# A helical minibinder against a bacterial anti-sigma factor antagonist

The starting design is a 65-residue minibinder that rests two helices against an anti-sigma factor antagonist from the candidate phyla of Bacteria. All structures and outcomes here come from computed predictions of the interface, not from measurements.

Target sequence: MRFTVEIRDGVLLVSLLADLTFDWFMEFDEQIRQALAPQVTHGILDLSRAHHLDSSGLGVIARLHRDLKARGGGLILAGVVPPIDNLLQMVGFHHHLRMYPTLEEALATLRLAPRTPQN

Starting binder sequence: SQVERDQERAQELILQLYGLGVAYVLERRKNAPGEKDAELDRIAAQIVRLAREFHRVVARIARAR

In silico complex, binder last:
């Protein structure tokens, strides 16, 4: 399994379990579109287990952000590790997407409960 | 600044490559395994050209930072 998808309290939550590359970016994109209900406007993409993105992965991120922006919301990036952070800043994505060091911080910005009951 | 212009170009290329990738996969799905398709070859060539430009732009940004 290369990623997980869920809707929680109207928010799209996606976790990468591997690097998002040309090998499977279309499968990812198709499954996200199938999961994305009409009322969903915001998403969180957890990148904590990814160590590299190619142009396909960057393209999926940009496209998903645009789709959510068109719905009145946007995509938030969580768990951005240093190699990914450097790449995102190099291409200028930090000007357009909110990024947080942890999933917990990203969840807090949308008033979602943490996955664990340690509040 | 030149870095900001290069970042804008990189973002344009990312979206163009995404669109060509989608077009490639959709075109490939029309074919039997191993079937030749000239349109698929044209899309692949465009992907290669834009990917080369993307890598040059990102390398330029990296050197300027």
């Amino acid at each position: 399994m290369r990623f997980t998808v869920e809707i929680r309290d109207g928010v799209l939550l996606v976790s990468l379990l591997a690097d998002l590359t040309f090998d499977w970016f279309m499968e990812f994109d198709e499954q996200i579109r199938q999961a994305l209900a009409p009322q969903v406007t915001h998403g969180i993409l957890d990148l904590s287990r990814a160590h590299h993105l190619d142009s396909s992965g960057l393209g999926v991120i940009a496209r998903l952000h645009r789709d959510l922006k068109a719905r009145g919301g946007g995509l938030i990036l969580a768990g951005v590790v240093p190699p990914i952070d450097n790449l995102l800043q190099m291409v200028g994505f930090h000007h357009h997407l909110r990024m947080y060091p942890t999933l917990e911080e990203a969840l807090a910005t949308l008033r979602l409960a943490p996955r664990t009951p340690q509040n | 600044s030149q870095v900001e212009r290069d970042q804008e170009r990189a973002q344009e290329l990312i979206l163009q490559l995404y669109g060509l990738g989608v077009a490639y996969v959709l075109e490939r799905r029309k074919n039997a395994p191993g079937e030749k398709d000239a349109e698929l070859d044209r899309i692949a060539a465009q992907i290669v050209r834009l990917a080369r430009e993307f890598h040059r732009v990102v390398a330029r940004i990296a050197r300027a930072r």

The binder's first helix makes most of the contacts. Near its start, Gln7 and Gln11 hydrogen-bond to the target backbone from Gln89 to Val91. Binder Ala10 meets target Val91, and binder Ile14 sits against target Leu58, Val91 and Phe93. Farther along, binder Tyr18 lies between two target helices, binder Val22 and Val25 cover target Met26, and binder Arg29 forms a salt bridge with target Glu30. From the second helix, Phe54 contacts target Val91, while Val58 and Ile61 contact target Met90.

Each trial mutates the parent sequence, meaning the best design up to that point, and is compared with it.

## Trial 1: G21A

The G21A form of the binder is predicted to grip the target about as tightly as the parent sequence. Gly21, in the first helix, only grazes target Phe22 and Phe25, whereas alanine rests a methyl group against both rings. Binder Tyr18 also gains a hydrogen bond to target Arg63, and binder Ala62 meets target Met90. These additions bring no clear benefit, and the mutation is not kept.

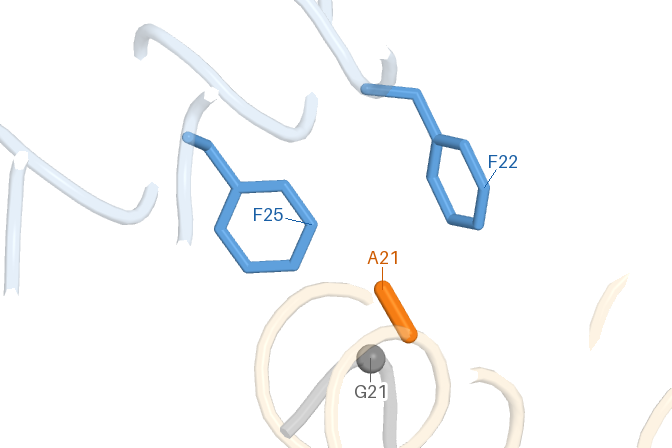
G21A beside target Phe22 and Phe25, with the old side chain in gray, the new one in orange and target residues in blue. Throughout, dashed lines are the polar contacts of just the one model drawn; the discussion ignores those that don't recur across predictions.

## Trial 2: Y18L

Binding is modelled for Y18L, which hurts it severely. Binder Tyr18 lies against target Phe25, Gly59, Val60 and Arg63 and hydrogen-bonds to target Asp29 and Arg33. With leucine, the binder cannot be placed reliably on the target. The site probably needs a broad ring with a polar tip, and leucine offers neither feature. Tyrosine stays.

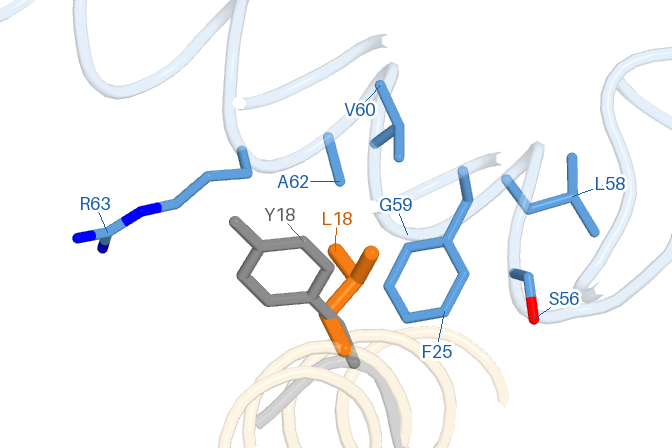
Y18L laid onto the parent's pose, with target Phe25, Gly59, Val60 and Arg63 among the residues drawn.

## Trial 3: G21Q

If the binder takes on G21Q, its engagement with the target is expected to be enhanced. Glutamine fills the space glycine leaves beside target Phe22 and Phe25 and reaches on to hydrogen-bond with target Ser55 and Ser56. Binder Ala62 again meets target Met90. Since alanine gives both the ring and Met90 contacts without benefit, the longer, polar reach is the likely advantage. G21Q enters the parent sequence.

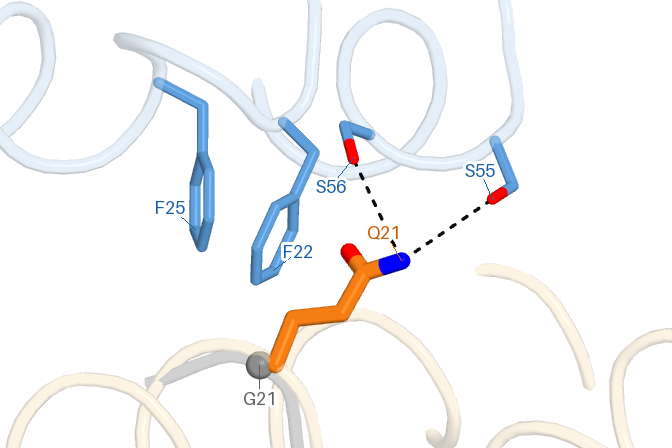
G21Q with target Phe22, Phe25, Ser55 and Ser56.

## Trial 4: L15A+R29H

In the L15A+R29H variant, predicted recognition of the target is poorer. Both first-helix positions disengage: Leu15 gives up its packing against target Ala62 and Arg66, and Arg29 its salt bridge to target Glu30. Contacts from binder Tyr18 to target Asp29 and from binder Ala62 to target Met90 also loosen. Either mutation could be responsible, and neither is kept.

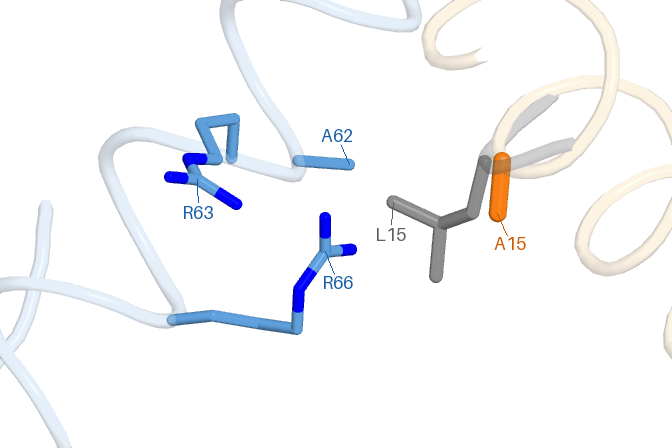
L15A near target Ala62, Arg63 and Arg66.

## Trial 5: L15Q+F54L

The L15Q+F54L form is predicted to hold the target more tightly. Binder Gln15 merely brushes target Arg66, where leucine lies against both Ala62 and Arg66. On the second helix, Leu54 trades phenylalanine's contact with target Val91 for a faint one with Ser55. These sparser contacts do not explain the gain, and neither mutation can be credited alone. Both are carried forward.

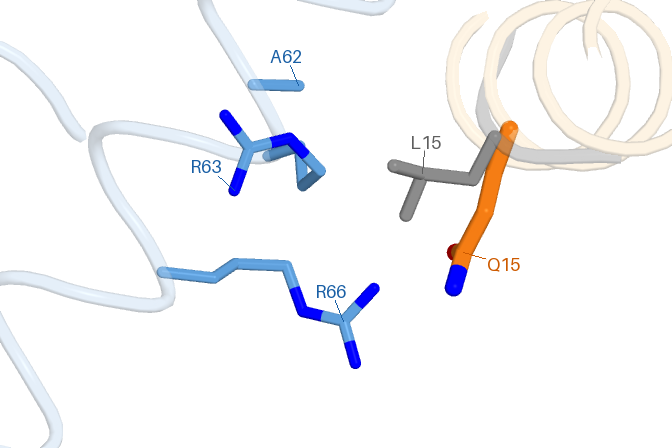
L15Q near target Ala62, Arg63 and Arg66.

## Trial 6: A10F+V22F

Binding is computed for A10F+V22F, which weakens it greatly. Binder Phe10 extends alanine's contact with target Val91 to Leu58 and Phe93, while binder position 22 shifts from target Phe25 and Met26 to Met26 and Asp29. Although new contacts appear elsewhere, binder Gln11 loses hydrogen bonds to target Gly92 and His96, and binder Ile14 leaves target Val91. The added bulk may displace well-seated neighbours, though which ring does so is unresolved. The pair is dropped.

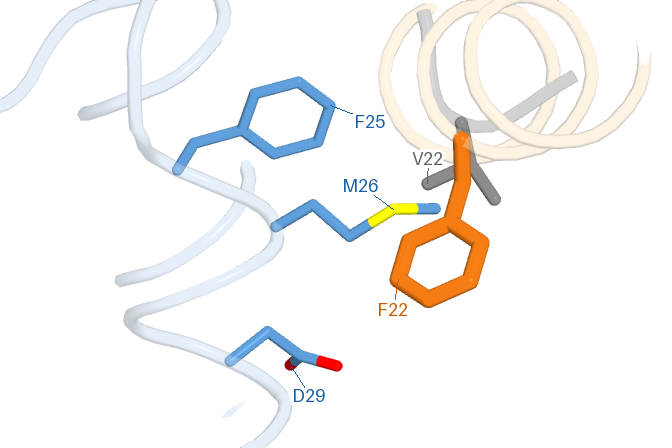
V22F beside target Phe25, Met26 and Asp29.

## Trial 7: Q7N+Q15R

If the binder takes on Q7N+Q15R, its engagement is expected to be badly impaired. Binder Gln7 hydrogen-bonds to target His95 and the backbone of Gln89 and Met90, but the shorter asparagine keeps only the Met90 bond. Binder Arg15 puts a positive charge near target Arg66, which neutral glutamine only skims. Lost bonds and charge repulsion may both contribute, and the parent sequence stands.

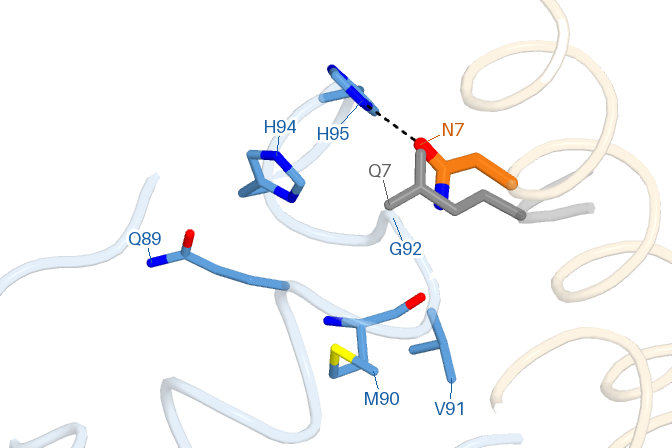
Q7N with target Gln89, Met90, Val91, Gly92, His94 and His95.

## Trial 8: I14G

In the I14G variant, modelled recognition is far poorer, and no dependable bound arrangement emerges. Binder Ile14 covers the hydrophobic patch of target Leu58, Val91 and Phe93. Glycine presumably leaves that patch bare, and its flexibility may also destabilize the first helix. Isoleucine stays.

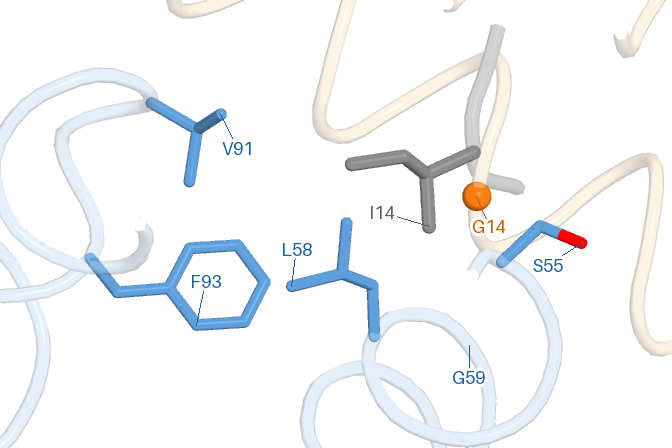
I14G with target Ser55, Leu58, Gly59, Val91 and Phe93.

## Trial 9: Y24W

The Y24W form is predicted to grip the target about as firmly as the parent sequence. Either aromatic side chain at this first-helix position lies against target Phe22, but with tryptophan, binder Val25 loses its own contact with that ring. The larger side chain seems only to redistribute the packing, and it is not adopted.

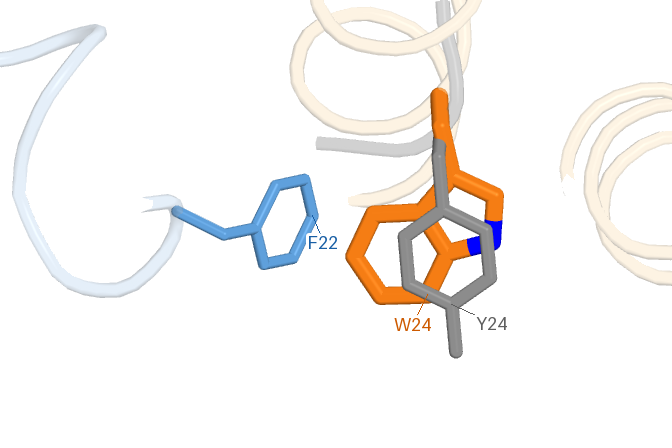
Y24W beside target Phe22.

## Trial 10: Q7N

Binding is modelled for Q7N alone, which hurts it. Binder Asn7 still reaches target Met90 and Gly92 but loses glutamine's hydrogen bonds to Gln89 and His95 and its packing against Val91. Binder Ala62 also leaves target Met90. The amide appears to need glutamine's extra methylene for reach. The decline is smaller than with Q7N+Q15R on the same parent, suggesting that Arg15 carries its own penalty. Gln7 is retained.

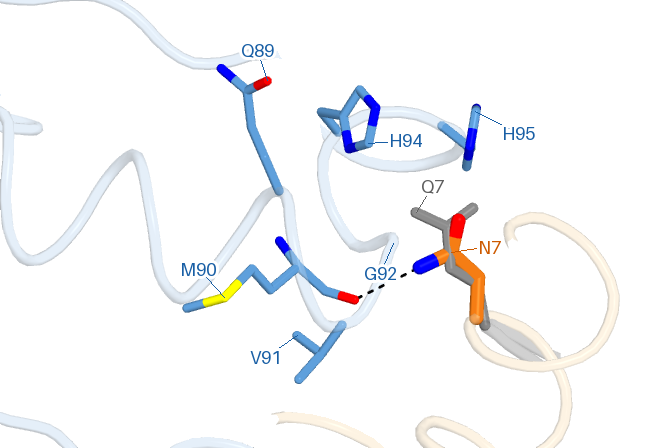
Q7N beside target Gln89 through Gly92, His94 and His95.

## Trial 11: Y18E

With Y18E, the binder's engagement is expected to be sharply impaired, and its position on the target becomes uncertain. Glutamate could in principle pair with target Arg63, but it lacks the ring that tyrosine sets against target Phe25, Gly59 and Val60, and it may repel target Asp29. As with leucine, losing the ring and its hydroxyl is the likely cause. The mutation is discarded.

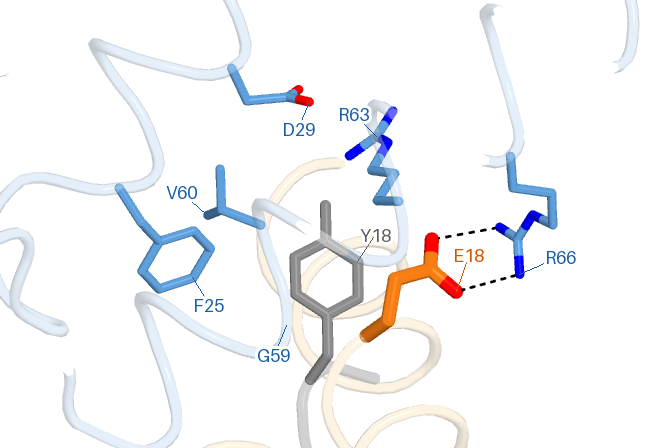
Y18E with target Phe25, Asp29, Gly59, Val60, Arg63 and Arg66.

## Trial 12: L54R

In the L54R variant, predicted recognition is much poorer. Leucine and arginine at this second-helix position both make only glancing contact with target Ser55, so the contacts do not account for the drop. A long, charged side chain may be hard to accommodate so near the hydrophobic interface. Leu54 stays.

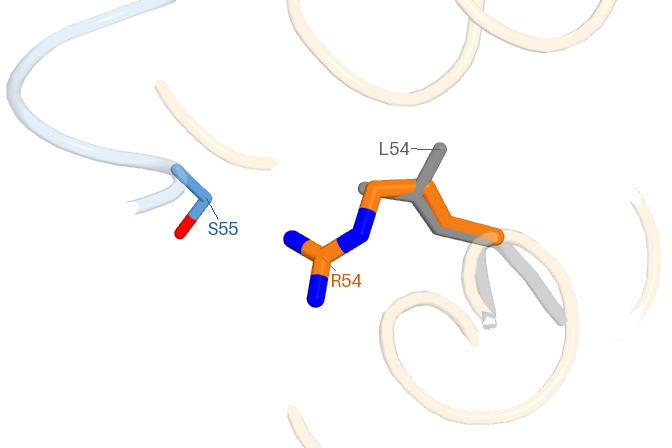
L54R near target Ser55.

## Trial 13: Q7E

The Q7E form is predicted to grip the target less tightly. Binder Glu7 keeps the contact with target Gly92 and the hydrogen bond to His95, but loses the Val91 packing and the backbone bonds to Gln89 and Met90. Glutamate matches glutamine's length yet cannot donate hydrogen bonds to backbone carbonyls, which plausibly explains the loss. The parent sequence is unchanged.

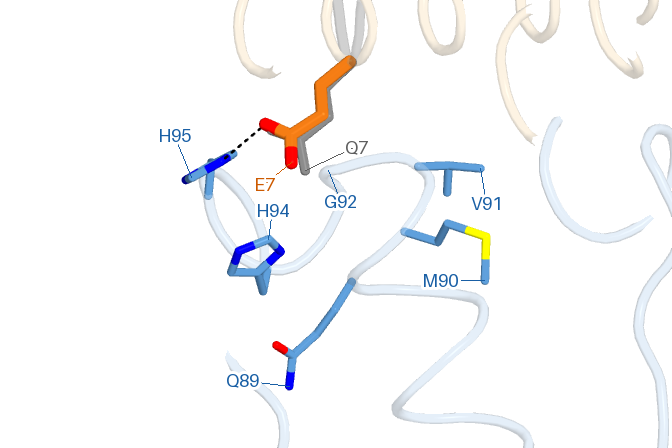
Q7E with target Gln89, Met90, Val91, Gly92, His94 and His95.

## Trial 14: I61V

Binding is computed for I61V, which helps it. Near the end of the second helix, valine rests against target Met90 as isoleucine does. That methionine loses its backbone hydrogen bond with binder Gln7 and its contact with binder Ala62. Nothing in these contacts explains the improvement, though a smaller side chain might let the helix settle more comfortably. I61V joins the parent sequence.

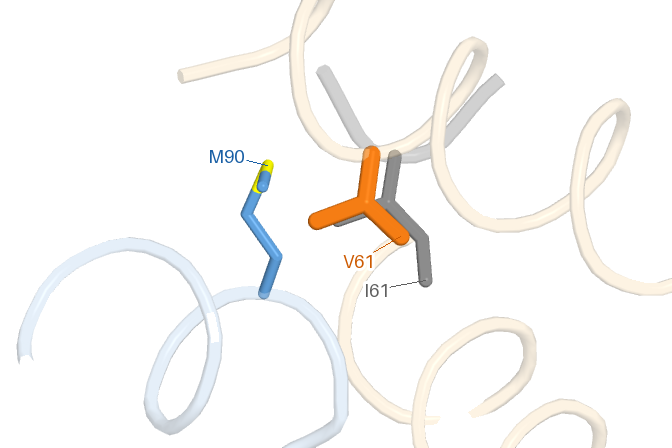
I61V beside target Met90.

## Trial 15: A51E

If the binder takes on A51E, its engagement is expected to be enhanced. Ala51, on the second helix, has no consistent contact with the target, whereas glutamate reaches target Ser55 and forms a hydrogen bond. A carboxylate is a good acceptor for a serine hydroxyl, and this link apparently outweighs the loss of the bond from binder Gln21 to target Ser56. A51E is carried forward.

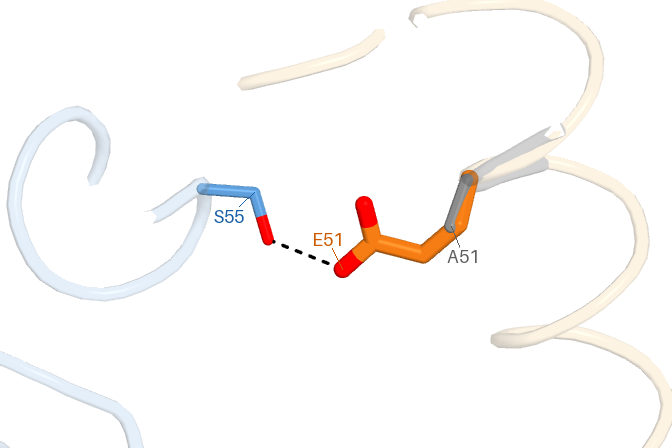
A51E beside target Ser55.

## Trial 16: Q15M

In the Q15M variant, modelled recognition is essentially unchanged. Binder Gln15 skims target Arg66, and methionine adds only equally light contact with target Gly59 and Ala62. The hydrophobic side chain probably buries too little surface to matter, so glutamine remains.

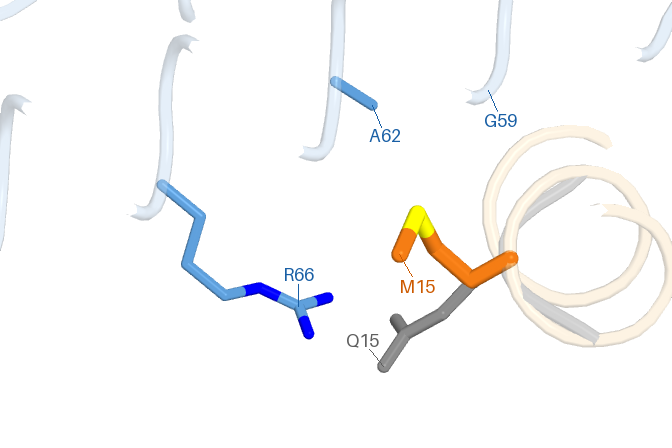
Q15M near target Gly59, Ala62 and Arg66.

## Trial 17: Y24W

On a parent sequence that now includes I61V and A51E, the Y24W form is again predicted to grip about as tightly. Tryptophan lies against target Phe22 just as tyrosine does and finds no further partner, suggesting that the smaller ring suffices. Tyr24 is kept.

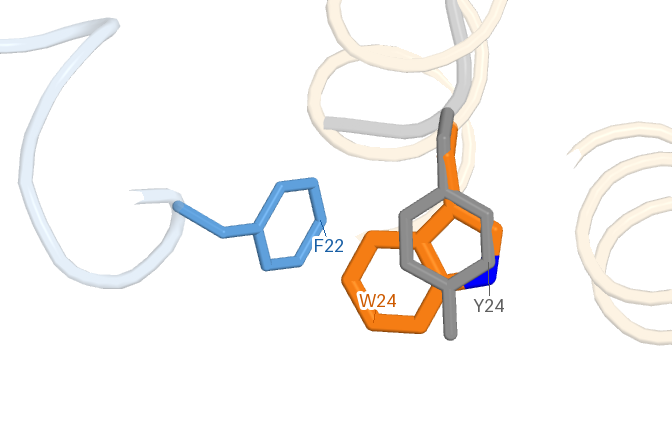
Y24W next to target Phe22.

## The design with L15Q+G21Q+A51E+F54L+I61V

The best design overall is the one from trial 15, which carries these five mutations. It is predicted to bind far better than the starting design, and its interface is modelled with confidence.

Final binder sequence: SQVERDQERAQELIQQLYGLQVAYVLERRKNAPGEKDAELDRIAAQIVRLERELHRVVARVARAR

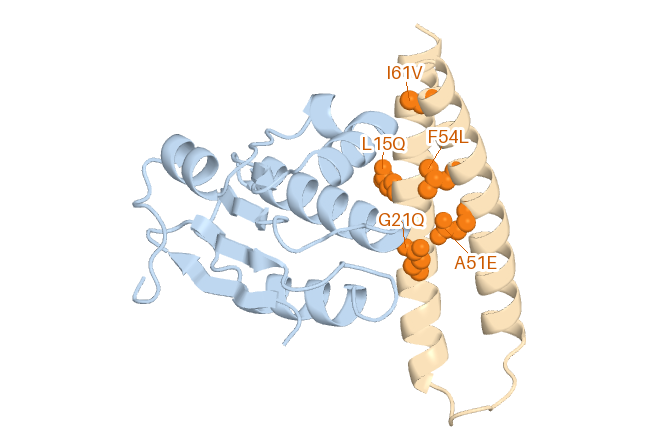
The whole final complex, with the target in pale blue, the binder in pale orange and side chains that differ from the start as orange spheres.

## What this target wants from a binder

The predictions favor a first helix anchored by two side chains. Position 14 calls for a hydrophobic residue such as isoleucine over target Leu58, Val91 and Phe93. Position 18 calls for tyrosine, with its ring against target Phe25, Gly59, Val60 and Arg63 and a hydrogen bond to Asp29.

Around these anchors, the predictions favor polar side chains with enough reach. Glutamine at binder position 7 finds the backbone of target Gln89, which both asparagine and glutamate miss. Glutamine at 21 covers target Phe22 and Phe25 while bonding to Ser55, and glutamate at 51 engages the same serine from the second helix. Valine is preferred to isoleucine at 61, against target Met90, and either tyrosine or tryptophan serves at 24. Binder Gln15 and Leu54 are favored as a pair, although methionine does about as well at 15. The hydrogen bonds of binder Gln11 and the salt bridge from binder Arg29 to target Glu30 persist, but neither residue is tested alone.

The predictions argue against removing the side chain at binder position 14, replacing Tyr18 with leucine or glutamate, and shortening or charging Gln7. They also disfavor arginine at 54 and probably at 15, close to target Arg66, as well as the pairs L15A+R29H and A10F+V22F. Extra hydrophobic contact does not by itself improve predicted binding here, so a larger side chain is most promising where it reaches a new polar partner and leaves the anchors seated.